The target was an FHA domain-containing protein from Myxococcota.

Target sequence: MNPPTRNEFSPQQQPPMSRGAPPPVMQQQPLTVQQPQQPAYRNDNGYGGAAQSASLTVIYNGERISVSKDRFVIGRGKQSSDLTLKDPNVSRQHAMIEFQNGAYFMVDMGSTNGVEYNGQRIARKQIAEGDVYRICDHDLRFTFR

Starting binder sequence: QSRGERLIEEYWRILAALGEDPREAAAKLRALRLAWRQIKADPSLSPEEKEEQFTTTVEFMIKMLEREAAQ

Modelled complex:
């Protein structure tokens, strides 16, 4: 007798998305870096989830900041944020970049003023190359290069 | 009641215990419920994956609320 699936705490890692992808080649010049999705399994990094092909960078005020955590917090709170936006209209824990199932997501952490993409408030959206999200008066641009 | 829904209720209880401004608490709950609806609507995810994604997100958000309250 199988228990109903209401208990979903026996997750297996998702099948990797690997389609003949080479190891990531950092695309610095237009000719050298084409990065399909990474090999599906990364157990050597101490975490068994599938991974997106390259590390994510947020560009803010001309600075490149690596997204170095599976949950990278954006907010006004200096101690609670990995990227601090010095703005009283930004919530202390405003949003985060979350890595799950081999993809990165912009996630609104319940902010008062929200996270916008293309003028629309979002709660959770997968981050794609070149995406720009707006938090109050701040634009955050994302790139895998 | 799914685990995600139980976690939303726990999140609400923590907000109330912290005395969060009611408008900010409502915004937080609205964002969580919208995220849950968006995850549930994703056809590329199995029911197990939907629960895992949402519960992982909410568990982290609860942790961050508790860290903020302890400062």
């Amino acid at each position: 007798m199988n228990p109903p699936t209401r208990n979903e705490f026996s997750p297996q890692q998702q099948p990797p998305m690997s389609r003949g992808a080479p190891p990531p080649v950092m695309q610095q010049q237009p000719l050298t870096v084409q990065q399909p999705q990474q090999p599906a399994y990364r157990n050597d990094n101490g975490y068994g989830g599938a991974a997106q092909s390259a590390s994510l960078t947020v560009i803010y005020n001309g600075e490149r900041i690596s997204v170095s955590k599976d949950r990278f917090v954006i907010g006004r709170g200096k101690q609670s944020s990995d990227l601090t936006l010095k703005d009283p209209n930004v919530s202390r824990q405003h949003a985060m970049i979350e890595f799950q199932n081999g993809a990165y997501f912009m996630v609104d952490m319940g902010s008062t003023n929200g996270v916008e993409y293309n003028g629309q408030r979002i709660a959770r959206k997968q981050i794609a190359e070149g995406d720009v999200y707006r938090i109050c008066d701040h634009d955050l641009r994302f790139t895998f290069r | 009641q799914s685990r995600g829904e139980r976690l939303i209720e726990e999140y609400w209880r923590i907000l109330a215990a912290l005395g969060e401004d009611p408008r900010e608490a409502a915004a937080k709950l609205r964002a969580l419920r919208l995220a849950w609806r968006q995850i549930k609507a994703d056809p590329s995810l199995s029911p197990e994956e939907k629960e895992e994604q949402f519960t992982t997100t909410v568990e982290f958000m609860i942790k961050m609320l508790e860290r903020e309250a302890a400062q």

All structures and mutational effects described here were inferred from computational predictions, not measured.

## Variant 1: A27R

Our calculations indicated that A27R strongly favored complex formation. In the binder's second helix, A27 had only grazed target G110 and S111, whereas the longer arginine packed against T112 in the same loop. The binder shifted, bringing its A35 and Q38 against target R124 and losing T57's hydrogen bond to that residue. The added packing probably outweighed this loss. The variant became the baseline.

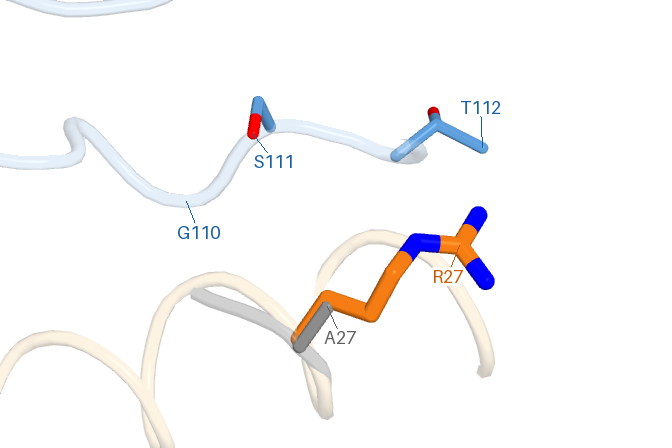
A27R beside target G110, S111 and T112, with the old side chain gray, the new one orange and target residues blue. Here and below, any dashes link polar atoms that lie close in one sampled model; the description keeps to bonds found in a majority of the models.

## Variant 2: A17P

The A17P variant's predicted grip was looser than the baseline's. Neither residue made steady target contact, but proline may have distorted the first helix. Binder T57 and E68 lost hydrogen bonds to target Q100 and Q93, respectively. The mutation was dropped.

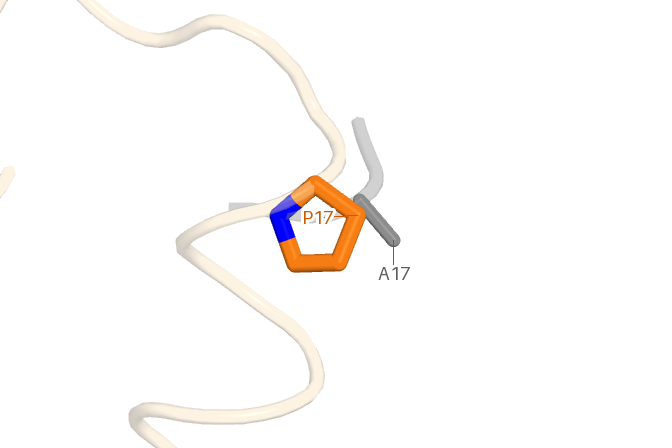
A17P, with no target residue close enough to be drawn.

## Variant 3: E24W and Q53R

Together, E24W and Q53R sharply lowered predicted affinity and were discarded. Binder E24 had hydrogen-bonded to target T112, and Q53, in the third helix, to Q100 and R124. No reliable binding arrangement emerged. Arginine near target R124 could have been repelled, but the two mutations' effects were not separable.

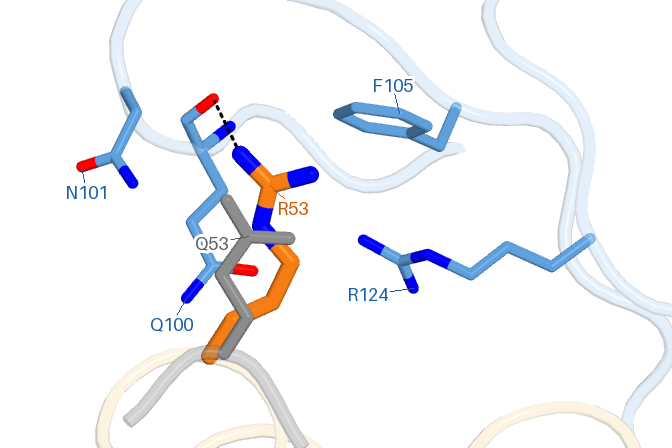
Q53R with target Q100, N101, F105 and R124.

## Variant 4: K28N

Introducing K28N brought a large decline in predicted binding. Like the lysine, the asparagine packed on target G110, and it added hydrogen bonds to R121 and the S111 backbone. However, binder L34 and Q38 lost their packing on target A123 and R124, suggesting that the new bonds drew the second helix out of position. K28 was kept.

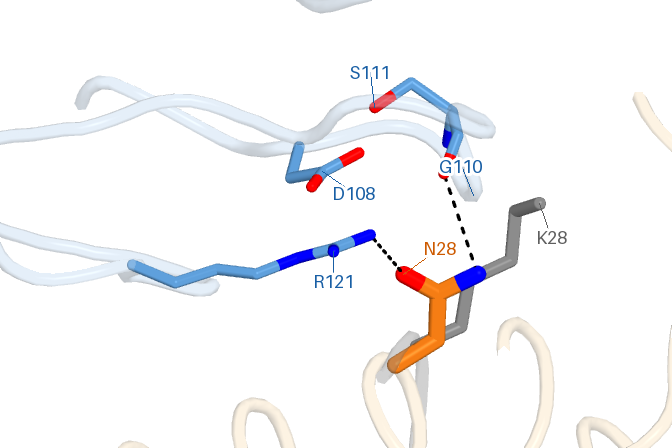
K28N with target D108, G110, S111 and R121.

## Variant 5: K28D and R37M

The calculations indicated that K28D with R37M strongly disfavored complex formation. Binder K28 had rested on target G110, while R37 had no steady contact. The variant could not be placed with confidence and was rejected. Shortening residue 28 may again have been costly, although R37M could also have contributed.

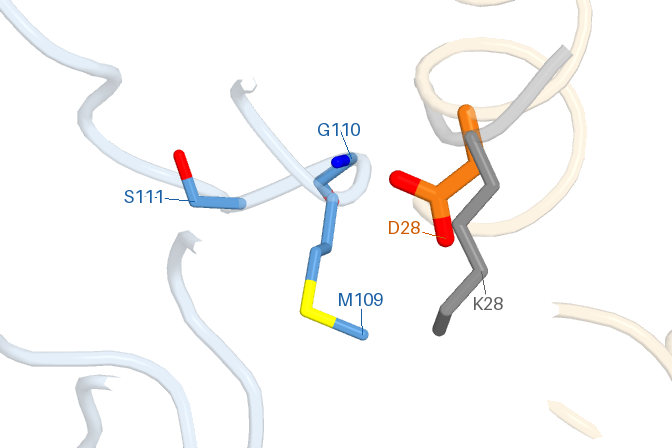
K28D with target M109, G110 and S111.

## Variant 6: T57N and E68D

With T57N and E68D, the modelled grip was much looser. Binder T57 had hydrogen-bonded to target E98 and Q100, while E68 had formed a salt bridge with R92 and a hydrogen bond with Q93. Altering both polar anchors of the third helix left no dependable model of the complex, and the baseline stood.

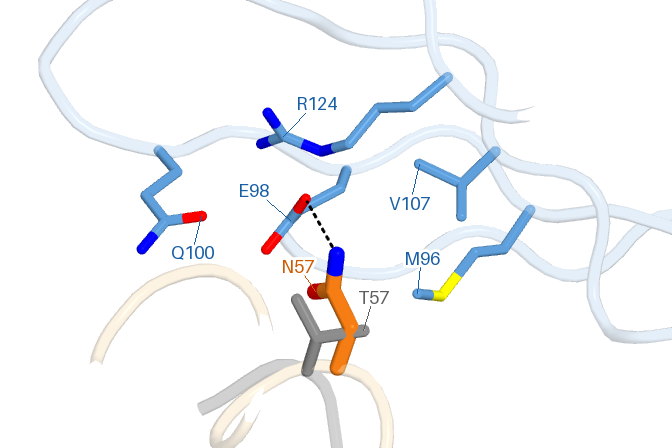
T57N with target M96, E98, Q100, V107 and R124.

## Variant 7: R27L and I39R

R27L and I39R together greatly reduced computed affinity. Binder R27 and I39 had packed on target T112 and R124. The binder now lay in a different arrangement, with L27 against target T5 and R39 brushing Q12, Q13 and Q14. Lost packing or repulsion from R124 might have displaced it. Neither mutation was kept.

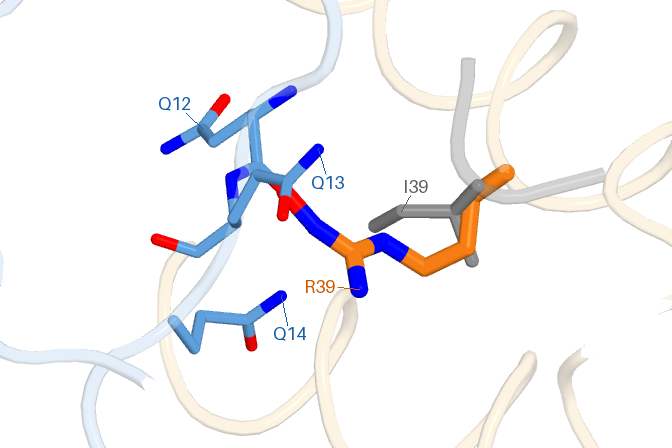
I39R with target Q12, Q13 and Q14.

## Variant 8: M61F

Introducing M61F improved predicted binding. In the third helix, methionine had packed on target M109, whereas phenylalanine also reached M96 and V107, apparently filling this hydrophobic patch more fully. Binder R27 and F60 gained packing on target G110 and M109, respectively, although T57 lost its hydrogen bond to Q100. This variant became the baseline.

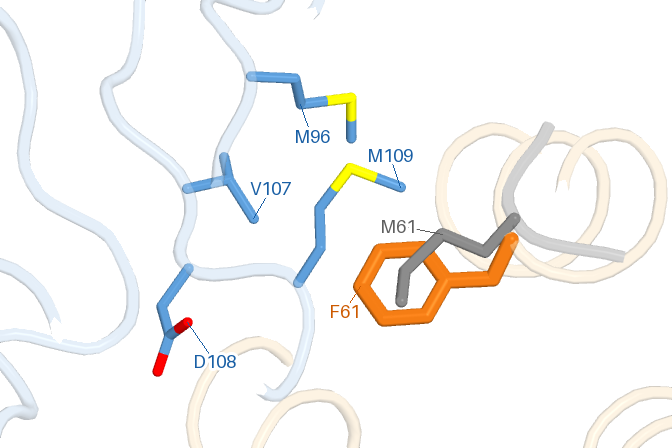
M61F with target M96, V107, D108 and M109.

## Variant 9: K40I and F61Y

Our calculations indicated that K40I with F61Y strongly disfavored the complex. Binder position 40 had no steady contact before or after. Tyrosine gave up the packing of F61 and only skimmed target M96, while binder A35, Q38 and I39 lost contacts with R124. The hydroxyl plausibly suited the nonpolar patch poorly, though F61Y was not tested alone. Both were discarded.

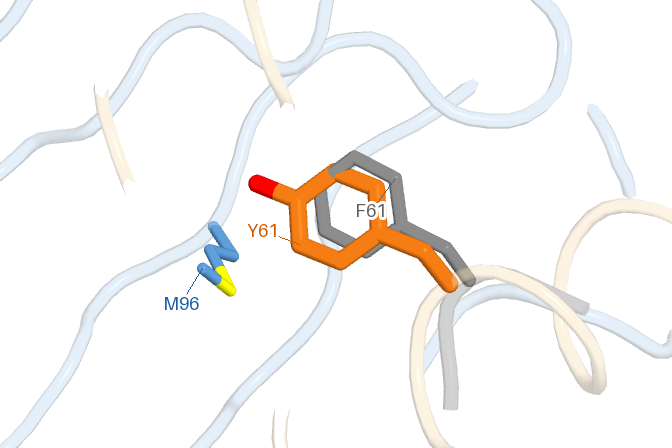
F61Y with target M96.

## Variant 10: T56I

The T56I variant's predicted grip was essentially unchanged. Both side chains made only glancing contact with target R71, E98 and Q100. Gains elsewhere, including binder M64 packing on target V73 and S80, may have offset the loss of Q53's hydrogen bond to R124. T56 was retained.

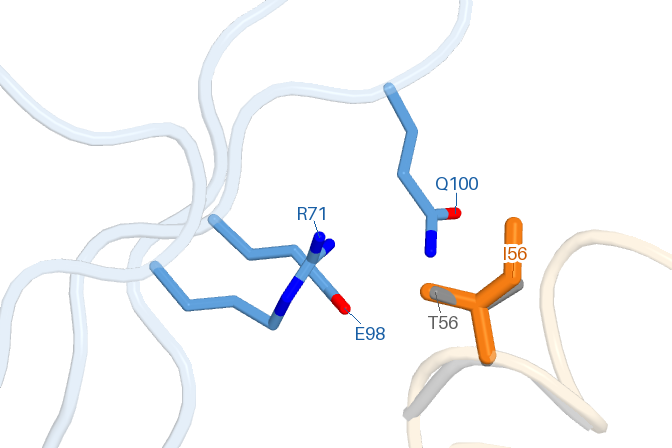
T56I with target R71, E98 and Q100.

## Variant 11: R33L

R33L left computed affinity about the same. Neither side chain at this second-helix position steadily touched the target, although binder Q53 again lost its hydrogen bond to target R124. The baseline was unchanged.

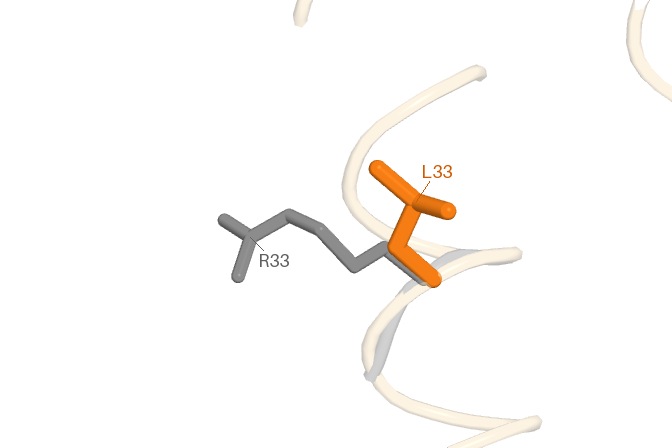
R33L, with no target residue close enough to be drawn.

## Variant 12: L29Q and L34E

Introducing L29Q and L34E produced no clear shift in predicted binding. Binder position 29 remained without steady contact, and E34 packed on target A123 as leucine had, suggesting that this contact did not require a hydrophobic residue. Neither was carried forward.

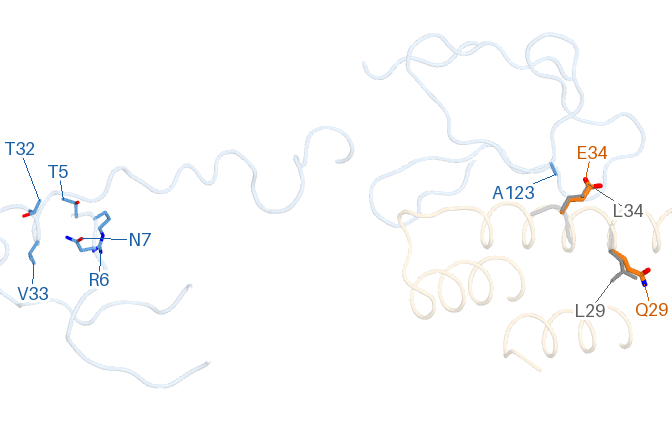
L34E and L29Q with target T5, R6, N7, T32, V33 and A123.

## Variant 13: A26S and A31H

By our calculations, A26S with A31H strongly disfavored complex formation. Binder position 26 made no steady contact in either form. A31 had lightly touched target D108, M109, G110 and A123, whereas histidine hydrogen-bonded to R121. Binder R27 lost its packing on target G110, and Q38 its contacts with R124, perhaps because the larger side chain displaced the helix. The pair was rejected.

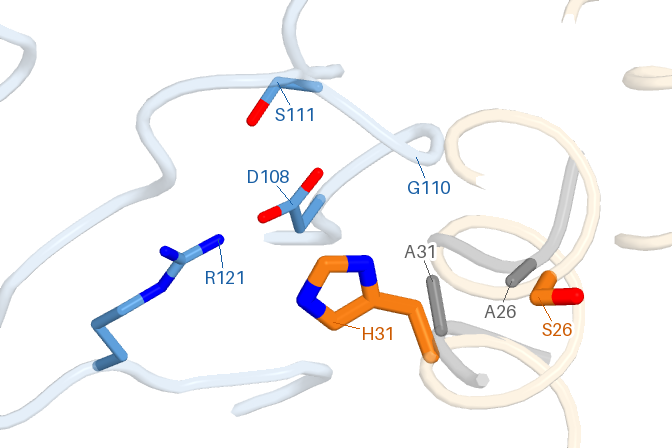
A31H and A26S with target D108, G110, S111 and R121.

## Variant 14: Q53L

The Q53L variant's modelled grip was far looser. Leucine still packed on target Q100, but the backbone hydrogen bond to Q100 and the hydrogen bond to R124 disappeared, as did binder A35's packing on R124. The site appeared to need a polar residue, although variants 10 and 11 had tolerated losing the R124 bond. Q53 was kept.

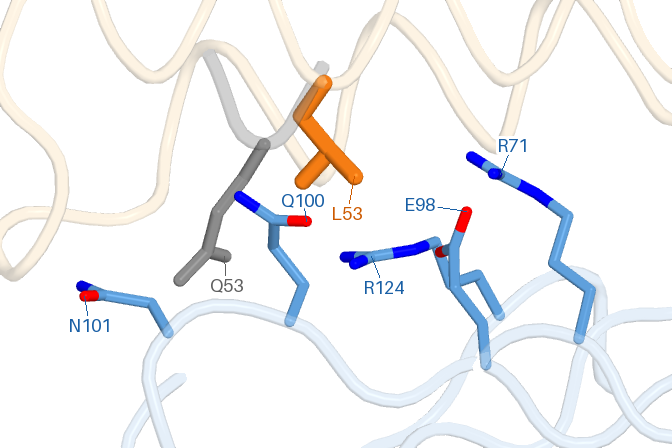
Q53L with target R71, E98, Q100, N101 and R124.

## Variant 15: S2V

S2V had little effect on predicted affinity, consistent with neither residue steadily contacting the target from the binder's N-terminal loop. It was not adopted.

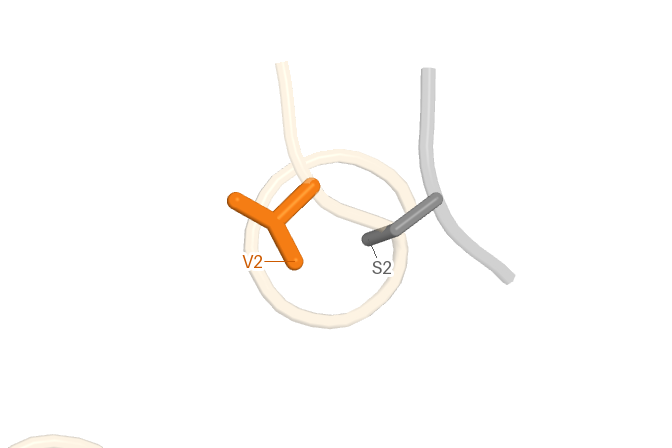
S2V, with no target residue close enough to be drawn.

## Variant 16: E68D

Introducing E68D alone left computed binding about level, and it was not retained. The shorter aspartate preserved the salt bridge with target R92. This pointed to T57N as the likelier liability in variant 6, although the baseline had since changed.

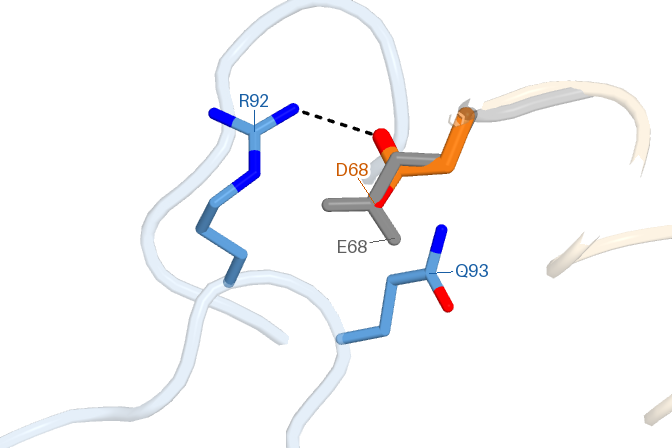
E68D with target R92 and Q93.

## Variant 17: A35V and Q53E

Our calculations indicated that A35V with Q53E favored complex formation. Valine packed on target R124, as alanine had. E53 kept glutamine's contacts with target Q100, formed salt bridges with R42 and R124, and hydrogen-bonded to N101. Binder T56 and T57 also gained contacts with Q100, and M64 with S80. Charge complementarity was a plausible explanation, but neither mutation was tested alone. Both were kept.

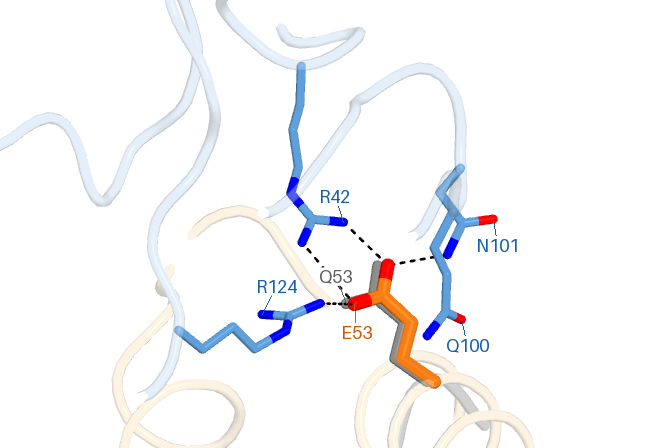
Q53E with target R42, Q100, N101 and R124.

## Final design

The best design combined A27R, A35V, Q53E and M61F. Its interface was modelled with confidence, and its predicted binding far exceeded that of the starting binder.

Final binder sequence: QSRGERLIEEYWRILAALGEDPREAARKLRALRLVWRQIKADPSLSPEEKEEEFTTTVEFFIKMLEREAAQ

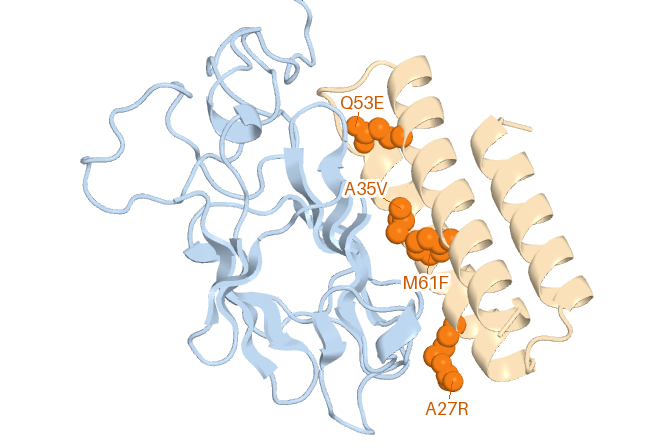
The final complex, with the target pale blue, the binder pale orange and side chains differing from the start as orange spheres.

The predictions favored a hydrophobic center on the binder's third helix, with F61 against target M96, V107 and M109, supported by F60 and M64. Around it they favored polar partners: T57 for target E98 and Q100, an acidic residue at 68 for R92, and glutamate at 53, introduced with V35, near R42 and R124. Binder D42 also paired with target R42. On the second helix, they favored the long R27 against target G110 and T112, and V35, Q38 and I39 packed around R124.

The predictions disfavored proline at binder position 17, asparagine at 28 and leucine at 53. Histidine at 31, arginine at 39 or 53, asparagine at 57 and tyrosine at 61 were also suspect, but were tested only in pairs. New hydrogen bonds to target R121 did not compensate when packing on R124 was lost.